Refining a nanobody against a YecA family protein

The target was a YecA family protein from Roseobacteraceae, possibly a single domain of it. The site lay across helical stretches and an acidic loop between them. The binder was a nanobody of 112 residues, numbered here sequentially along the chain.

Target sequence: MDQSDQELDRLNALLHALPAENMPMALSELDGYIVGVLACPEMIPPSEWLPQVWGETGEAEFPDQQSAEETVGAVMAHYNSVVEAITGSLWVEPIY

Starting nanobody: EVQLVESGGGLVQAGGSLRLSCVASGITYGLNYMAWYRQPPGNERDWVATIMYGIKTYADSVKGRFTVSRDNAKNTLYLQMNSLEPEDTATYYCWDYDAKIWGQGTLVTVSS

Predicted complex (target, then binder):
């Protein structure tokens, strides 16, 4: 299993651990959301998009700070990997 | 320069409630990563609650009784404290992780 598959499995587990009553994003929703954020012509900072991952209110209670940091870190790592995938795709495909 | 000012402390009977405020001034996007700490008389400063990009975490001793929140329009962090106990007596400080600064503190005294 390569590193990206392990990271996605971990991220999926972390998202499923979020309080269900907040209606947090599933992994597939997160992927579409990140693509949408990156498609915006203006840069959208993490302070504006990241809270929506946790649920509709943009707020969630976590059991401890370590799990909170782990979850934010995993989402940010995935965001960065999508950025690299999109950037690499543009480099490989000609733009006319 | 970022400055933090706490208020809302005072004397309250056990079982009572208080809401603390921490008003941030200066150039900050930084009510995104904030915490409340408290220092009981003669003791070290203890962590109480954190808000991090919408994620809230609490010390075990305050879970279910305290709620951290923020009002972006007022640049204000809140700590709603319910079911107060004498052990909650302390000076309460807000901390900004981005600016790495403390507020001046606000004293809460809970009488039995």
């Amino acid at each position: 299993m390569d590193q990206s598959d392990q990271e996605l499995d971990r991220l999926n587990a972390l998202l499923h651990a979020l309080p269900a009553e907040n209606m947090p994003m599933a992994l597939s929703e997160l992927d579409g959301y990140i693509v949408g954020v990156l498609a915006c012509p203006e840069m959208i900072p993490p302070s504006e998009w990241l809270p929506q991952v946790w649920g509709e209110t943009g707020e969630a209670e976590f059991p401890d700070q370590q799990s909170a940091e782990e979850t934010v870190g995993a989402v940010m790592a995935h965001y960065n990997s999508v950025v690299e995938a999109i950037t690499g795709s543009l480099w490989v495909e000609p733009i006319y | 320069e970022v400055q933090l000012v706490e208020s809302g402390g005072g004397l309250v009977q056990a079982g009572g409630s208080l809401r603390l405020s921490c008003v941030a001034s200066g150039i900050t996007y930084g009510l995104n990563y904030m915490a409340w700490y408290r220092q009981p008389p003669g003791n070290e400063r203890d962590w109480v609650a954190t808000i991090m990009y919408g994620i809230k975490t609490y010390a075990d001793s305050v879970k279910g009784r305290f709620t951290v929140s923020r009002d972006n329009a007022k640049n204000t962090l809140y700590l709603q404290m319910n079911s107060l106990e004498p052990e909650d007596t302390a000076t309460y400080y807000c901390w900004d992780y981005d600016a790495k600064i403390w507020g001046q503190g606000t004293l809460v005294t809970v009488s039995s």

Nothing was measured at the bench; all structures and effects on binding were computed.

At the start, the nanobody made most of its contacts through CDR2. Binder Y53 lay against target P46, S47 and L50, and binder M52 against target A68, E69 and V72, while binder G54 and K56 formed backbone hydrogen bonds with the target loop at A60 and F62. Each variant carried one substitution in the binder and was compared with the baseline, the best design up to that point.

K56E, in CDR2, was predicted to make the binder less potent than the baseline. Besides its backbone bonds, the lysine had rested against target E59 and formed a salt bridge with it. The glutamate variant could not be placed reliably, probably because an attraction to the acidic loop had become a repulsion. Lysine was retained.

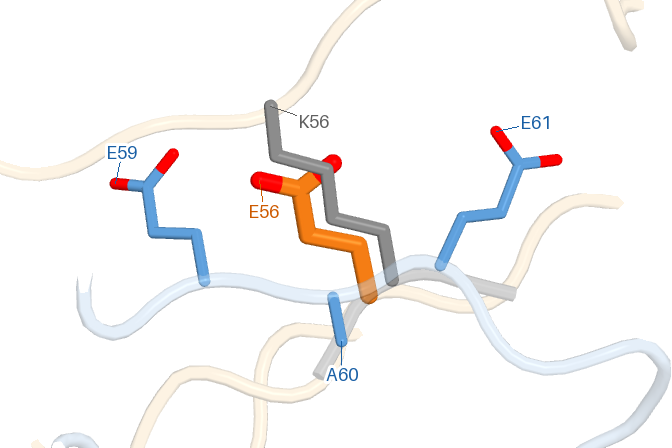
K56E beside target E59, A60 and E61, with the old side chain gray, the new one orange and target residues blue. Only one of the repeated predictions is pictured each time, with dashes for its possible hydrogen bonds; the text counts only contacts that most of the models share.

Once I55A was introduced in CDR2, the nanobody became a much tighter binder in the prediction. Isoleucine had contacted target W54, F62 and A68, whereas alanine kept only F62. Fewer contacts need not mean a poorer fit: the branched side chain may have been too bulky for the two backbones to settle together. This variant became the baseline.

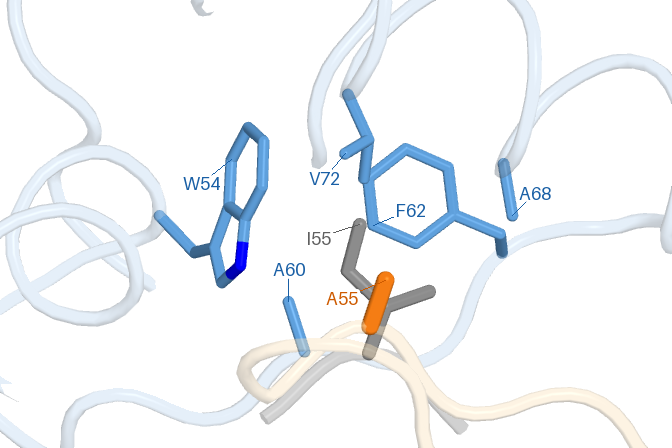
I55A among target W54, A60, F62, A68 and V72.

The G54S form was predicted to perform far worse than the baseline. This CDR2 glycine had made a backbone hydrogen bond with target A60, and with serine no dependable complex emerged. Glycine fits tight spaces and adopts backbone angles that other residues resist, and either property may have mattered. It stayed.

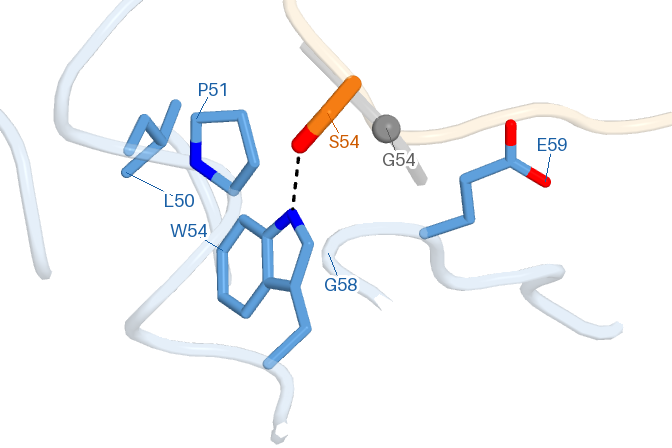
G54S near target L50, P51, W54, G58 and E59.

I51H, also in CDR2, came out about level with the baseline in predicted binding. Isoleucine had only grazed target E59, and histidine formed a hydrogen bond to it. An exposed hydrogen bond often does little more than replace one with water, which may explain the lack of gain. The substitution was not kept.

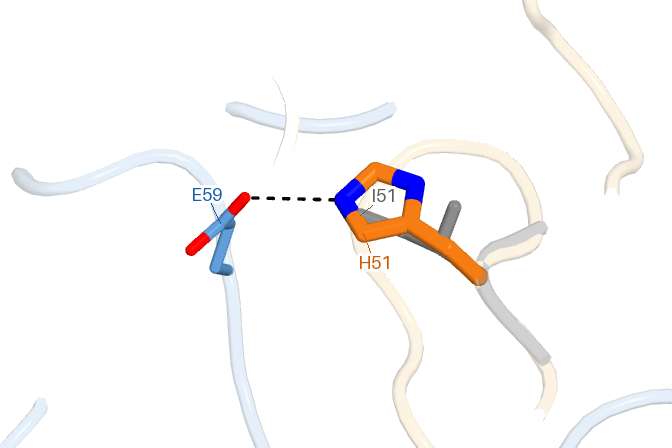
I51H beside target E59.

With Y53G, predicted affinity was roughly maintained. The ring's contacts with target P46, S47 and L50 disappeared, but the backbone hydrogen bond to target W54 survived. Neighboring CDR1 appeared to compensate: binder G30 gained a backbone bond with target S47, and binder L31 met target P46 and V72. The baseline kept its tyrosine.

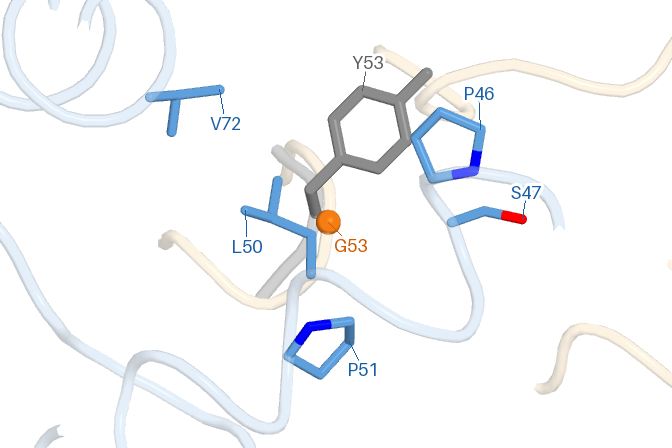
Y53G near target P46, S47, L50, P51 and V72.

G54D was a large predicted regression from the baseline. In place of glycine's backbone bond to target A60, there was no trustworthy binding arrangement. Aspartate brought negative charge toward an acidic loop, but neutral serine had also fared badly, so the likelier cause was the presence of a side chain at all. Glycine again remained.

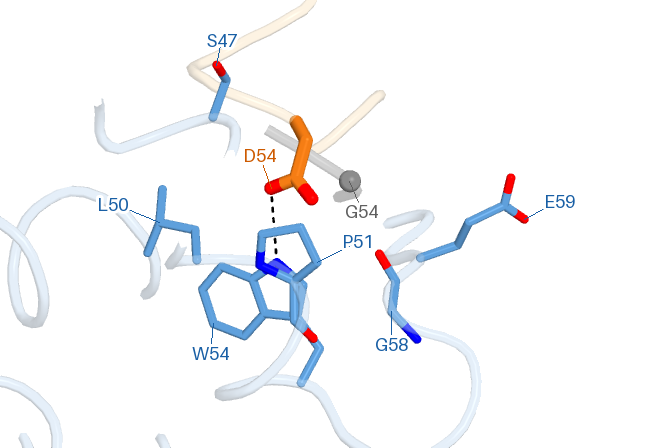
G54D near target S47, L50, P51, W54, G58 and E59.

M52L, in CDR2, was predicted to render the binder more potent. Methionine had touched target A68, E69 and V72, and leucine kept the last two. Leucine is similarly hydrophobic but less flexible, so it may have covered this helical surface while giving up less freedom of movement. It joined A55 in the baseline.

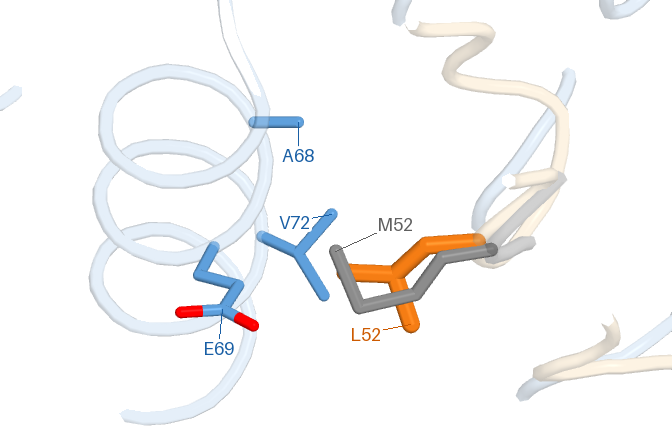
M52L against target A68, E69 and V72.

After Y58F, the modelled binding was neither appreciably tighter nor weaker. Both rings lay against target E61 at the end of CDR2, suggesting that the hydroxyl contributed little. Tyrosine was left in place.

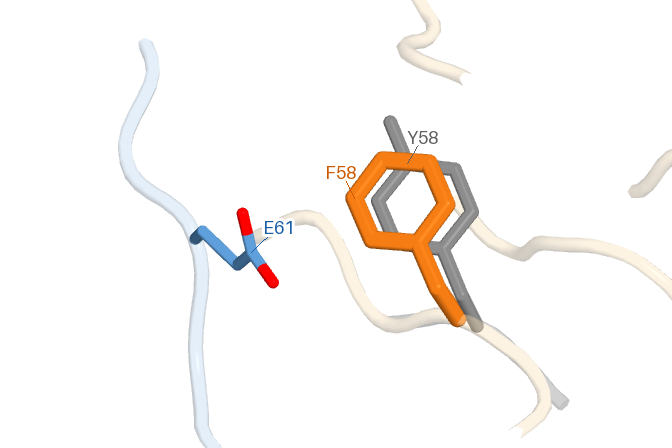
Y58F beside target E61.

The T57K form performed far worse than the baseline in the calculations. This CDR2 threonine had nestled against target F62, D64 and Q65, and the lysine variant found no convincing position. Although a positive charge might seem suited to target D64, the long, charged side chain probably could not be accommodated there. It was discarded.

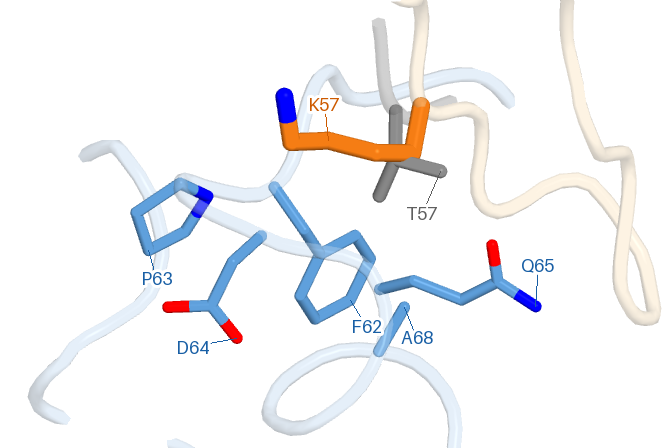
T57K near target F62, P63, D64, Q65 and A68.

A55G came out far behind the baseline in predicted binding. Alanine had pressed against target F62, whereas glycine only brushed target W54, A60 and F62. New hydrogen bonds from binder T50 and Y97 to target Q65, and a contact from binder L52 to target A68, did not compensate. Taken with isoleucine, the result suggested a space best filled by a methyl group, though glycine may also have loosened the loop. Alanine stayed.

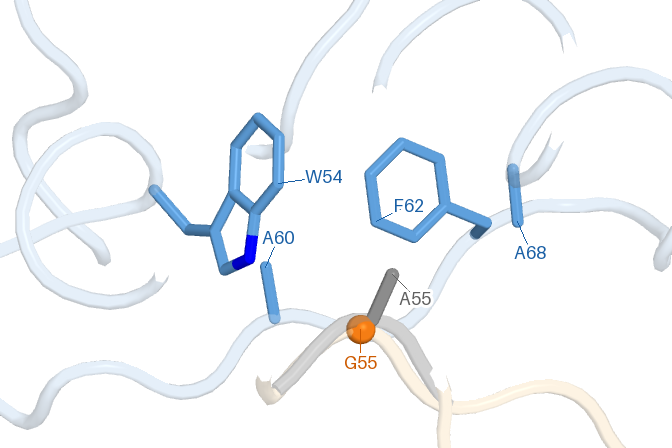
A55G among target W54, A60, F62 and A68.

With T57V, predicted affinity improved. Valine kept threonine's contacts with target D64 and Q65, though not that with F62. Elsewhere, binder Y33 in CDR1 came against target E69, and binder T50 formed a hydrogen bond to target Q65. Valine has nearly the shape of threonine without the hydroxyl, so, considering lysine too, this position seemed to prefer a compact, nonpolar group. The variant became the baseline.

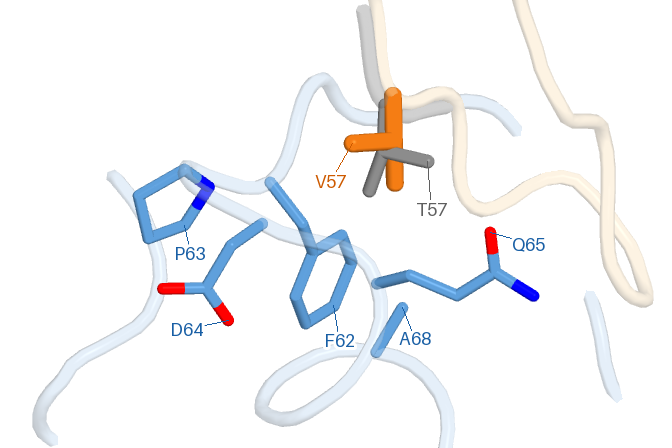
T57V near target F62, P63, D64, Q65 and A68.

A55P represented a steep predicted decline. In the current baseline, alanine touched both target W54 and F62, but the proline variant yielded no reliable complex. Proline restricts the backbone and may have distorted the segment between binder G54 and K56, both of which bonded to the target loop. It was not adopted.

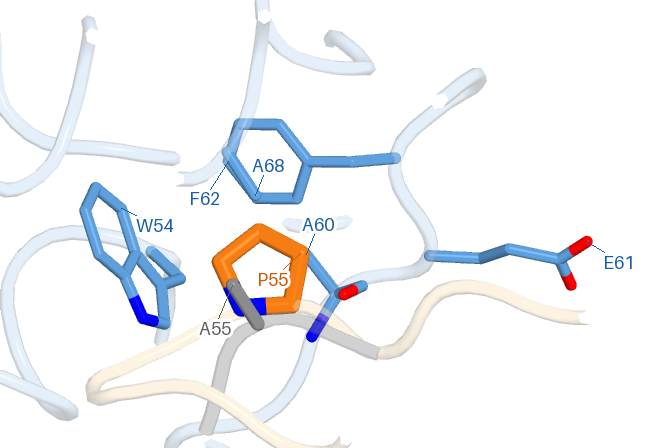
A55P, laid onto the earlier design's pose, with target W54, A60, E61, F62 and A68.

Y53D was predicted to leave the binder far less potent. Tyrosine now covered target P46, S47, L50 and V72 and kept its backbone bond to target W54; with aspartate, the binding arrangement became uncertain. Since glycine had been tolerated, loss of the ring alone was an unlikely cause. More plausibly, burying a charge against this largely nonpolar patch was costly. Tyrosine remained.

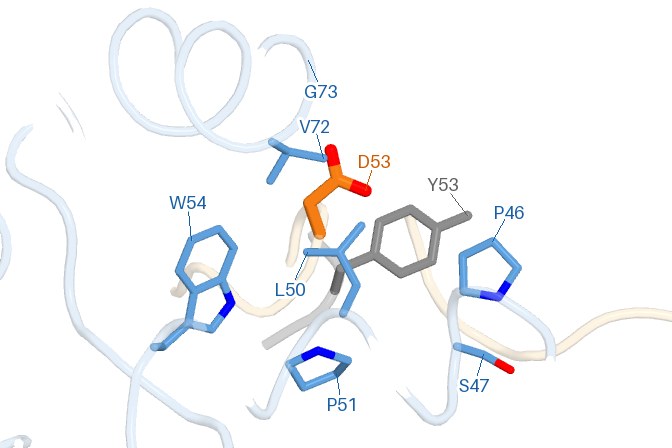
Y53D, laid onto the earlier design's pose, with target P46, S47, L50, P51, W54, V72 and G73.

Once Y97T was introduced in CDR3, the expected strength of binding hardly changed. Tyrosine had formed a hydrogen bond to target Q65, and threonine made no lasting contact with the target. That bond was evidently dispensable, and the baseline was unchanged.

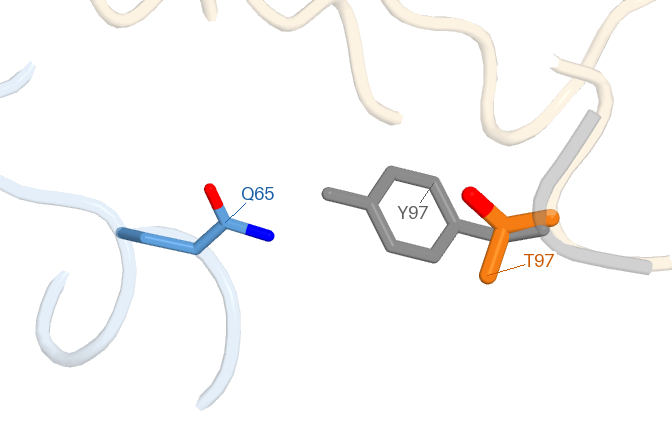
Y97T near target Q65.

The Y53R form was computed to perform far worse than the baseline. Where tyrosine had supplied nonpolar contacts and a backbone bond to target W54, arginine gave no credible complex. Both charges had now fared badly, supporting the inference that this patch disfavored charge of either sign. Arginine was rejected.

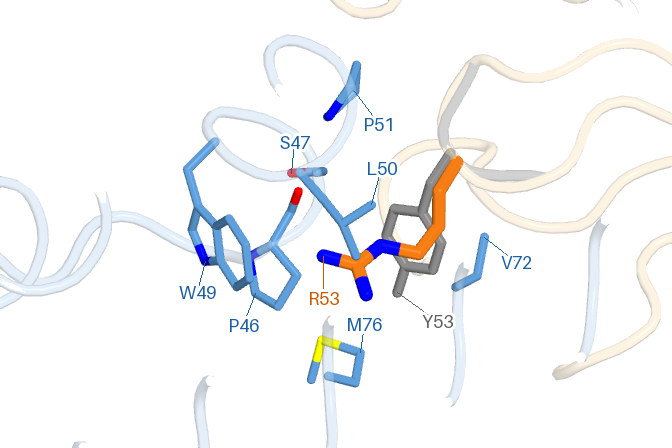
Y53R, laid onto the earlier design's pose, with target P46, S47, W49, L50, P51, V72 and M76.

Y53F came out roughly even with the baseline in the prediction. Phenylalanine reproduced the contacts with target P46, S47, L50 and V72 and the backbone bond to target W54, so the hydroxyl appeared unnecessary. With nothing gained, tyrosine was kept.

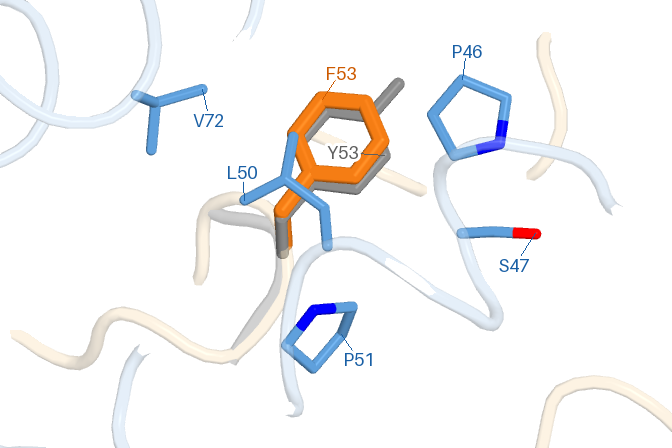
Y53F against target P46, S47, L50, P51 and V72.

With T50L, at the start of CDR2, predicted affinity rose. Threonine had both touched target Q65 and formed a hydrogen bond with it, while leucine kept only the packing contact. Covering the glutamine with a larger nonpolar group may have been worth more than that bond. This substitution was carried forward.

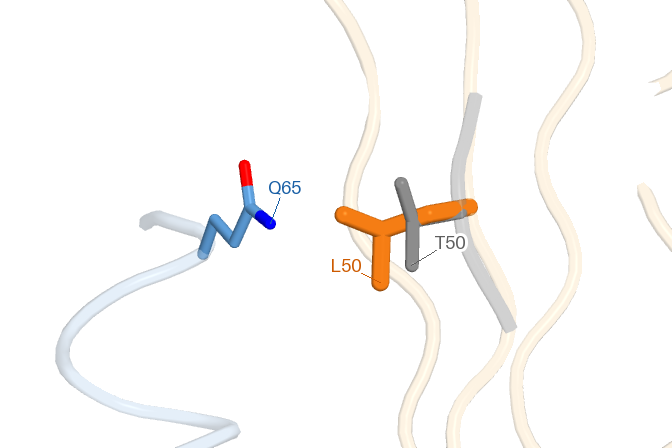
T50L beside target Q65.

The best design thus combined T50L, M52L, I55A and T57V. It was predicted to bind far better than the starting nanobody, with a confidently modelled interface.

Final nanobody: EVQLVESGGGLVQAGGSLRLSCVASGITYGLNYMAWYRQPPGNERDWVALILYGAKVYADSVKGRFTVSRDNAKNTLYLQMNSLEPEDTATYYCWDYDAKIWGQGTLVTVSS

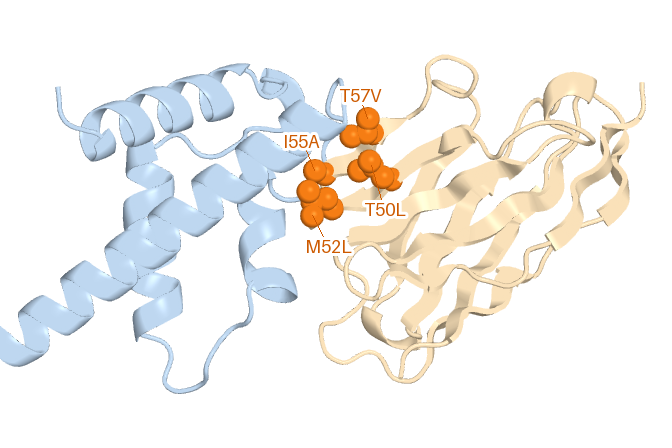
The final complex, with the target pale blue, the binder pale orange and side chains that differ from the start as orange spheres.

For this target, the predictions favored a CDR2 whose backbone bonded to target W54, A60 and F62, flanked by well-fitted nonpolar side chains. On the binder, they favored glycine at 54, alanine at 55 against target W54 and F62, and lysine at 56 to pair with target E59. Leucine suited binder position 50, over target Q65, and position 52, over target E69 and V72. Valine suited position 57, which lay against target F62 and D64 in the final complex. Binder position 53 accepted an aromatic ring or glycine, and either ring tried served at 58. In CDR1, binder N32 contacted target S47 and binder Y33 bonded to target Q65 and E69, though neither was varied.

The predictions disfavored a side chain at binder position 54, charge at 53, glutamate at 56, lysine at 57, and isoleucine, glycine or proline at 55. They generally rewarded a suitable size and polarity more than additional contacts or side-chain hydrogen bonds.